# A nanobody against a secreted Actinokineospora protein

The surface that the starting nanobody covered was a patch of strands rich in aromatic side chains, bordered by loops carrying asparagine and aspartate and by the end of the chain. The target was a secreted protein from Actinokineospora, possibly just one domain of it. All structures and binding effects here were computed rather than measured, and may be mistaken.

Target sequence: MAPASATTLVIPCTPDPANNRWSCTNRPNTEIIDDHVTVGHLQRSRNYFFCRQDGDGPLGTHWIYTRADNGNYGFARGNDVFETDGLPDC

Starting nanobody: QVQLVESGGGLVQAGGSLKVSCAASGRTIGILSMAWFRQAPGKEREFVSGINKDGRTNYADSVKGRFTISRDNTKNTVSLQMDSLKPEDTAVYYCAATYINFVGKYIEDNMAYWGQGTQVTVSS

Backbone model:
Amino acid sequence: MAPASATTLVIPCTPDPANNRWSCTNRPNTEIIDDHVTVGHLQRSRNYFFCRQDGDGPLGTHWIYTRADNGNYGFARGNDVFETDGLPDC
Amino acid sequence: QVQLVESGGGLVQAGGSLKVSCAASGRTIGILSMAWFRQAPGKEREFVSGINKDGRTNYADSVKGRFTISRDNTKNTVSLQMDSLKPEDTAVYYCAATYINFVGKYIEDNMAYWGQGTQVTVSS
Repeated sequence: MAPASATTLVIPCTPDPANNRWSCTNRPNTEIIDDHVTVGHLQRSRNYFFCRQDGDGPLGTHWIYTRADNGNYGFARGNDVFETDGLPDC
Repeated sequence: QVQLVESGGGLVQAGGSLKVSCAASGRTIGILSMAWFRQAPGKEREFVSGINKDGRTNYADSVKGRFTISRDNTKNTVSLQMDSLKPEDTAVYYCAATYINFVGKYIEDNMAYWGQGTQVTVSS
């Protein structure tokens, strides 16, 4: 770590409307989950996300739907994906 | 994970009707948007019809007025009634599903789960 904590502005989600998705910042190596099972990861910190699931979905609250690096679809935890207020509800 | 299995394909004369069905397992379709795509030999797979979890439907222009999509959440099935069939409707028909709610056009790359397809052949 640098000698002092760096404050970094997180770039908000930006729309990619031709593909119905948003480019968002996520934590490195974000775990992607479907049916409570890990189905993949996002190793890079800028990836595409489709929608937010805020409560009534199969995994509970604050999940962000995406496609993992290996091509599997699933959910990232809301705490792992930043500034997602602009995403549509699933 | 969701498994999708299509059925009901076959050979039909032009002007005839056919119903294809898609049975889902592993998860209720009540939280999913469901769609039909089709692929003719030598052509790209194309959107046919979709139905969101809220019941909103969409149709490709080429099938509007002839095809009707429906869902039965209690049987966990989605169906496509195809009337006034034409030889150009000949294709493998694929059922697909996603958690995404669409306002407009269904995008193939947004679909997470796919069936194996069922062949529909319309003869002259």

Numbering runs sequentially along each chain, without an antibody scheme. CDR3 supplied most of the contacts, while CDR1 and CDR2 reached the edges of the patch. Each mutant was made from, and compared with, the best design so far.

## CDR3 on the aromatic strands

The first mutant, p.Thr98Lys, replaced a CDR3 threonine that only grazed the target's Tyr65. Predicted binding was sharply reduced, and the complex could not be modelled reliably. So light a contact does not explain the loss, though a long, charged side chain may have disturbed the base of the loop.

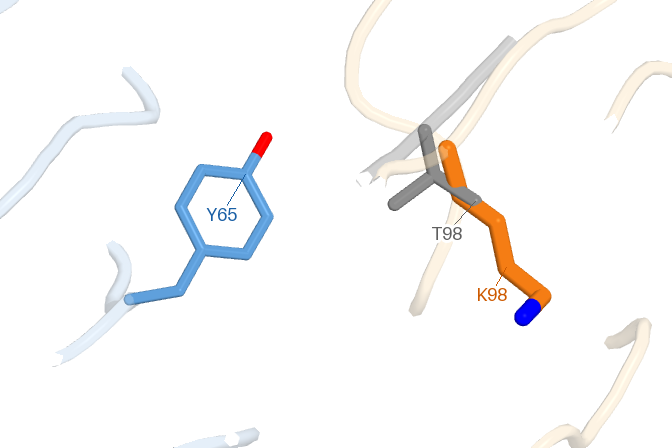
The p.Thr98Lys mutant is laid onto the earlier pose near target Tyr65, with the old side chain gray, the new one orange and target residues blue. Throughout, dashed lines are the polar contacts of just the one model drawn; the text counts only contacts that most of the models share.

The binder's Ala112 rested against the target's Tyr73 and was changed by p.Ala112Phe. The result was a large reduction in predicted binding, with no trustworthy pose. Aromatic rings can pack well together, but a space suited to a methyl group probably could not hold one.

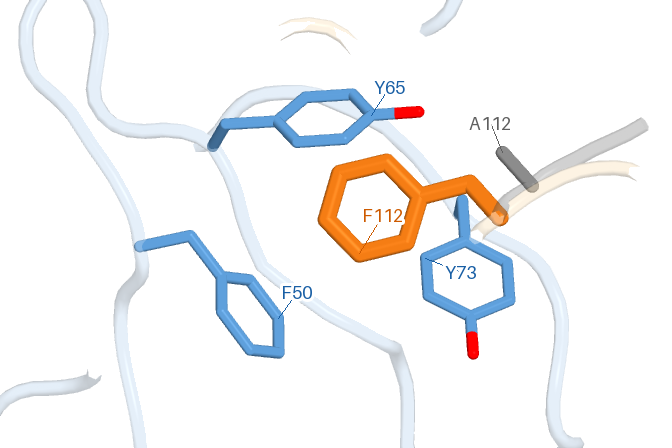
The p.Ala112Phe change is shown with target Phe50, Tyr65 and Tyr73.

With p.Tyr99Lys, the binder gave up a ring that lay against the target's Tyr65 and Phe75. Predicted binding was reduced, and the binder's placement became uncertain. Lysine is long but has no flat group, which may have made it a poor partner for those rings.

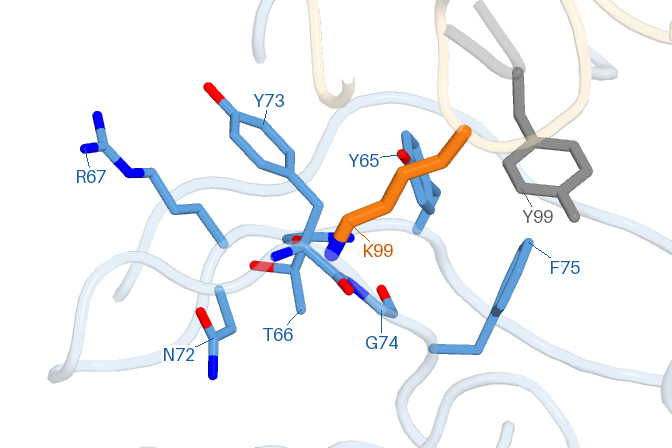
The p.Tyr99Lys mutant is laid onto the earlier pose near target Tyr65, Arg67, Tyr73 and Phe75.

Another mutant, p.Tyr99Thr, put a short, branched residue in place of the same tyrosine over Tyr65 and Phe75. It reduced predicted binding and gave no dependable model of the contacts. Threonine kept a hydroxyl but presumably lacked the reach and surface to cover the target's rings.

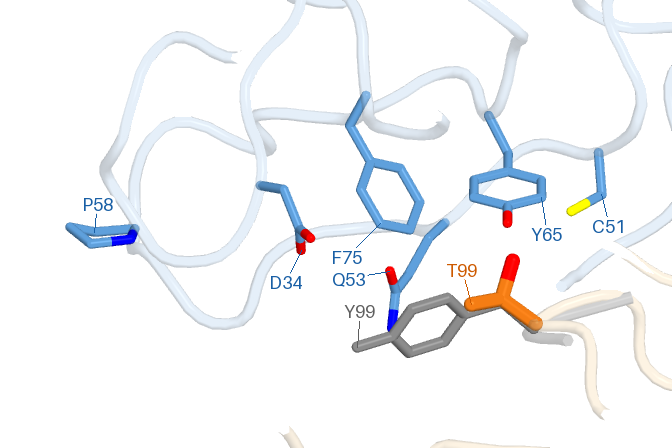
The p.Tyr99Thr change is shown with target Gln53, Tyr65 and Phe75.

The change p.Ala112Val added two methyl groups to the alanine touching the target's Tyr73. Predicted binding was reduced, though less than with phenylalanine, and the pose was doubtful. Even modest extra bulk seemed hard to accommodate.

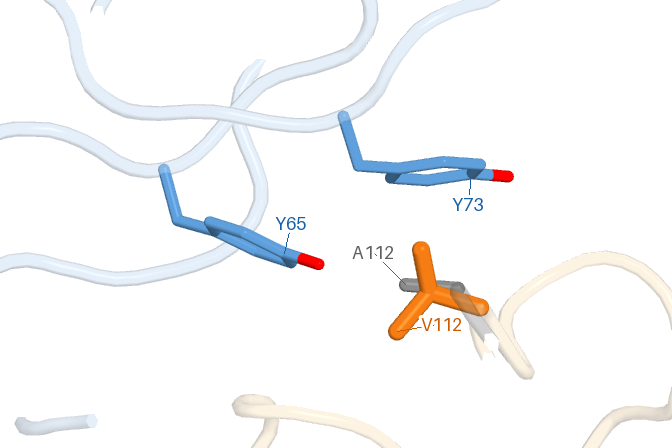
The p.Ala112Val change is shown beside target Tyr65 and Tyr73.

## CDR2 and the end of the target chain

The binder's Lys53 packed against the target's terminal Cys90 and hydrogen-bonded to its backbone. The change p.Lys53Glu reversed its charge. Predicted binding was greatly reduced, and no convincing complex emerged. Glutamate cannot donate a hydrogen bond to a backbone oxygen, and it may also have been repelled by the target's Asp89 and the chain's terminal carboxylate.

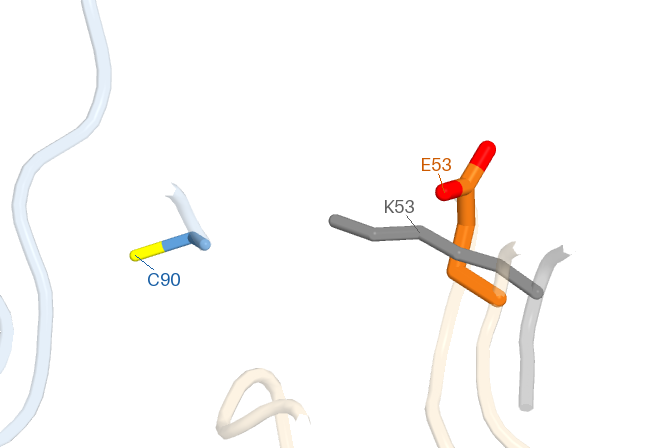
The p.Lys53Glu change is shown next to target Cys90.

## CDR3 around Tyr65 and Tyr73

In p.Ala112Asn, a polar amide replaced the methyl group against the target's Tyr73. This mutant had reduced predicted binding and an unreliable pose. Aromatic, aliphatic and polar replacements had now all fared poorly, which suggested that size was the shared problem.

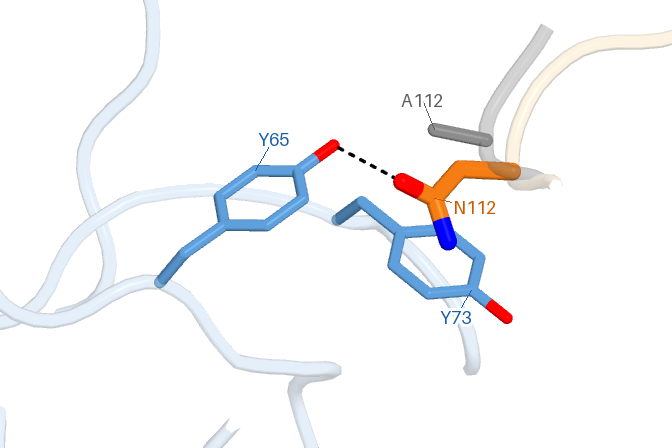
The p.Ala112Asn change is shown with target Tyr65 and Tyr73.

The change p.Thr98Ile kept the branching of the threonine that brushed the target's Tyr65 but made it larger and nonpolar. A steep reduction in predicted binding followed, and the binder could not be placed with confidence. Both lysine and isoleucine are bigger than threonine and lack its hydroxyl, so either feature might have mattered to the loop's shape.

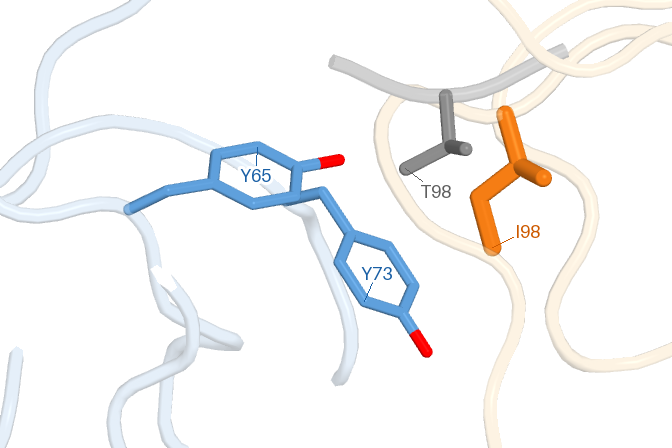
The p.Thr98Ile change is shown near target Tyr65 and Tyr73.

Next, p.Tyr99Asp exchanged the ring on the target's Tyr65 and Phe75 for a short acid. Predicted binding was strongly reduced, leaving no credible pose and the starting sequence still the best design so far. Aspartate offered little packing surface, and its negative charge probably sat badly near aromatic faces and the target's Asp34.

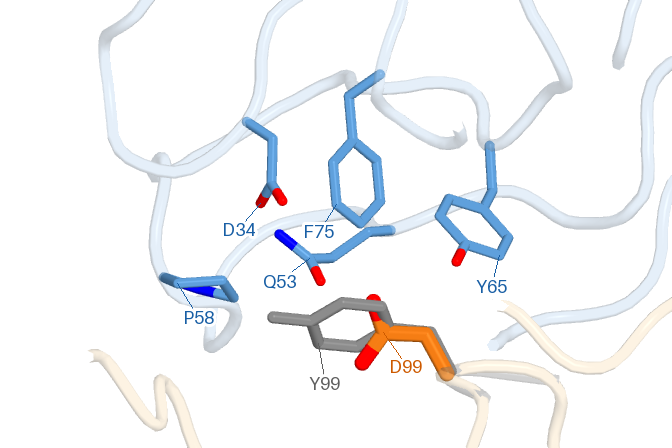
The p.Tyr99Asp mutant is laid onto the earlier pose near target Asp34, Gln53, Tyr65 and Phe75.

## CDR3 at Asn19 and Asn20

The binder's Phe102 made only glancing contact with the target's Asn20 before the change p.Phe102Leu. Predicted binding was improved, and this mutant became the best design so far. Leu102 packed against Asn20, and the backbone of the binder's Lys105 gained a hydrogen bond to the same residue. The binder's Asn110 also packed on Asn20, while losing its contact with the target's Phe50. The smaller, more flexible leucine may have let the loop settle closer to this polar edge.

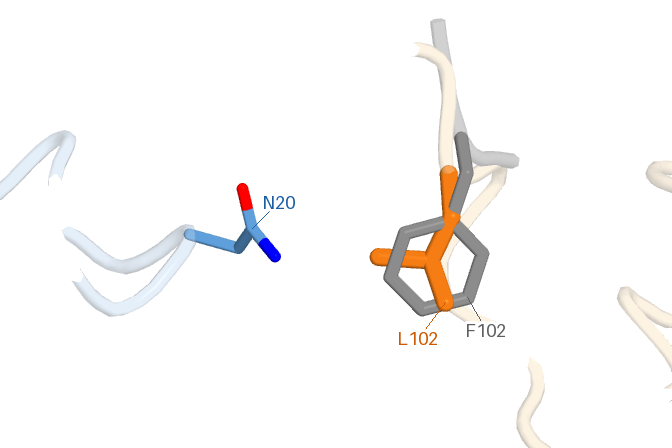
The p.Phe102Leu change is shown against target Asn20.

On the Leu102 background, p.Ile107Val trimmed one carbon from an isoleucine that packed on the target's Asn19. Predicted binding was essentially unchanged, and the change was not kept. Val107 just skimmed the target's Ala18, Asn19 and Asn20, suggesting that close packing here was dispensable.

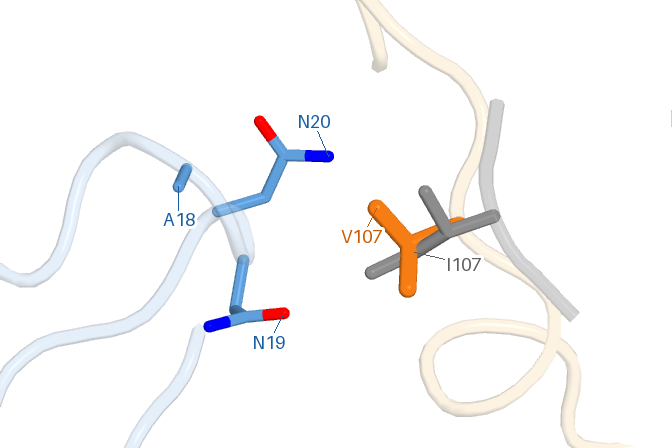
The p.Ile107Val change is shown with target Ala18, Asn19 and Asn20.

The same isoleucine against the target's Asn19 was made polar in p.Ile107Asn. This time predicted binding was heavily reduced, with no well-defined pose. An amide might seem a natural partner for asparagine, but the tolerance of valine suggested that a branched, nonpolar residue was needed, perhaps to support CDR3 itself.

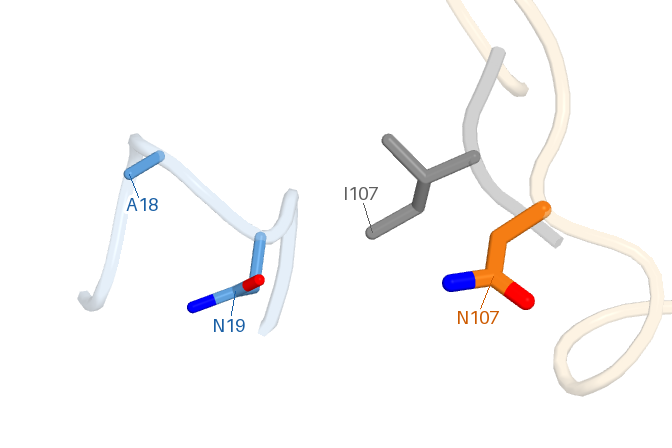
The p.Ile107Asn change is shown near target Ala18 and Asn19.

## CDR3 over Tyr65 and Phe75

The change p.Tyr99Arg replaced the tyrosine on the target's Tyr65 and Phe75 in the Leu102 design. Predicted binding was greatly improved, making this the best design so far. Arg99 kept the packing on both rings and added a hydrogen bond to the target's Gln53. Elsewhere, the binder's Arg27 gained a salt bridge to the target's Asp34, while the binder's Gln1 lost a backbone hydrogen bond to Asp35.

Arginine's flat, charged guanidinium group can lie against aromatic rings while donating hydrogen bonds, which may explain its advantage. The lysine result suggested that positive charge alone was insufficient, although lysine had been tested without Leu102.

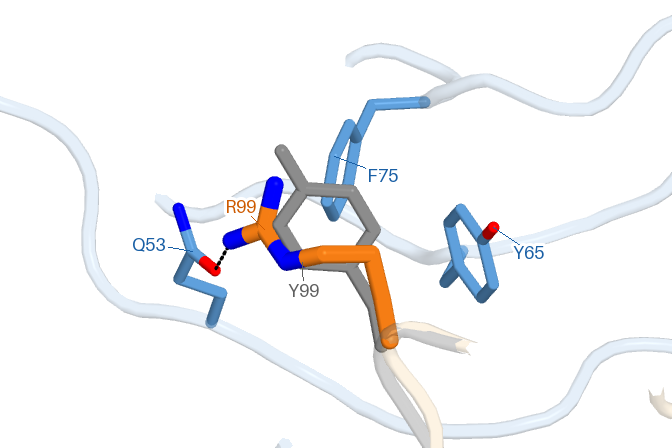
The p.Tyr99Arg change is shown with target Gln53, Tyr65 and Phe75.

## CDR3 along Tyr73

With Leu102 and Arg99 in place, p.Met111Phe altered a methionine that scarcely reached the target's Tyr73. It left predicted binding about the same and was set aside. Phe111 touched Tyr73 just as faintly, so the ring apparently added little to the interface.

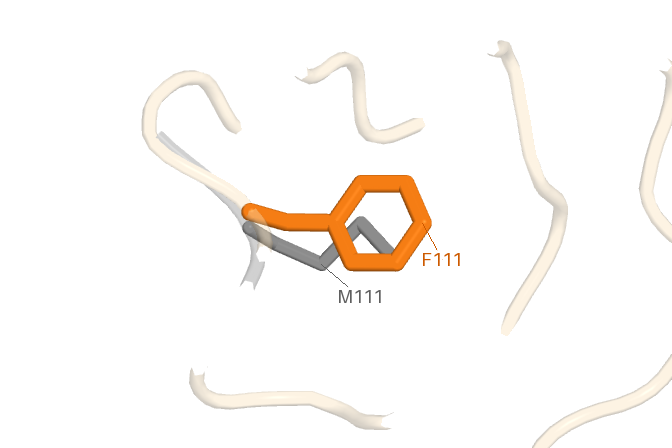
The p.Met111Phe change is shown with no target residue close enough to be drawn.

The binder's Asp109 formed a backbone hydrogen bond to the target's Tyr73, and p.Asp109Ser removed its charge. Predicted binding was practically unchanged, so aspartate stayed. Ser109 made the same bond, as was reasonable for a contact that used the binder's main chain.

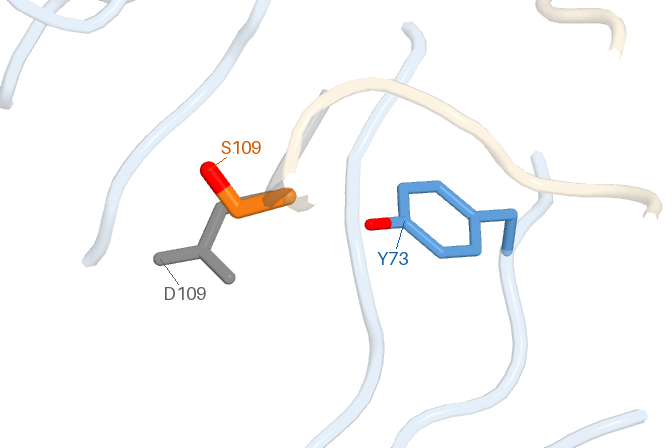
The p.Asp109Ser change is shown beside target Tyr73.

## CDR3 beside Ala18 and Asn19

The change p.Ile107Val was made again, now alongside both Leu102 and Arg99, where the isoleucine still packed on the target's Asn19. Here it improved predicted binding and was carried forward. As before, Val107 only brushed the target's Ala18, Asn19 and Asn20, so its contacts did not explain the gain. Arg99 was the only sequence difference between the two tests and may have shifted the loop enough to favor a smaller residue.

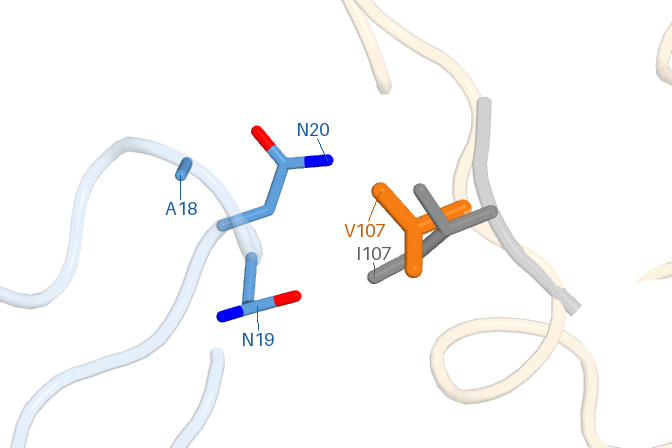
The p.Ile107Val change in the Arg99 design is shown with target Ala18, Asn19 and Asn20.

## The interface as a whole

The best design overall carried p.Tyr99Arg, p.Phe102Leu and p.Ile107Val. Its predicted binding was greatly improved over the start, and its interface was modelled with confidence.

Final nanobody: QVQLVESGGGLVQAGGSLKVSCAASGRTIGILSMAWFRQAPGKEREFVSGINKDGRTNYADSVKGRFTISRDNTKNTVSLQMDSLKPEDTAVYYCAATRINLVGKYVEDNMAYWGQGTQVTVSS

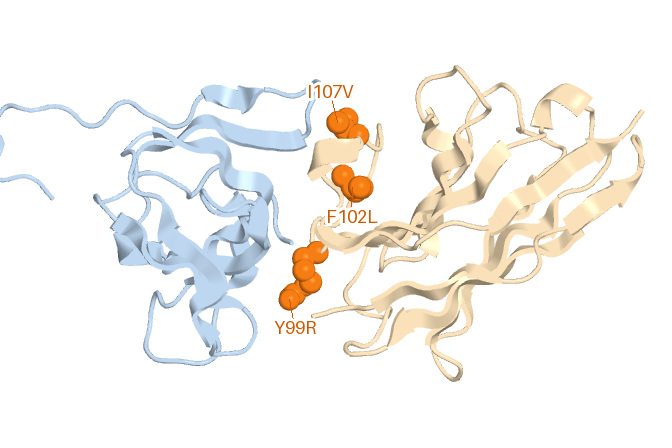
The whole final complex is shown with the target pale blue, the binder pale orange and the side chains that differ from the start as orange spheres.

On the target's aromatic strands, the predictions favored a long, flat-ended hydrogen-bond donor at binder position 99, where arginine covered Tyr65 and Phe75 and reached Gln53. The binder's Ile100, never varied, packed on Phe50 and Tyr65. Against Tyr73, the binder used a small alanine at 112 and the backbone at 109. The side chains at 109 and 111 each tolerated the one replacement tried.

At the target's Asn19 and Asn20, the predictions favored moderately sized aliphatic residues in the binder, leucine at 102 and, once Arg99 was present, valine at 107. Hydrogen bonds there came from the binder's Asn110 and the backbone of Lys105. Positive residues met the acidic edges, with the binder's Lys53 bonding to the backbone of the target's Cys90 and the untested Arg27 pairing with Asp34.

The changes to avoid, according to these predictions, were an acid at binder position 53 or 99, lysine or threonine at 99, asparagine at 107, and larger replacements for Thr98 or Ala112.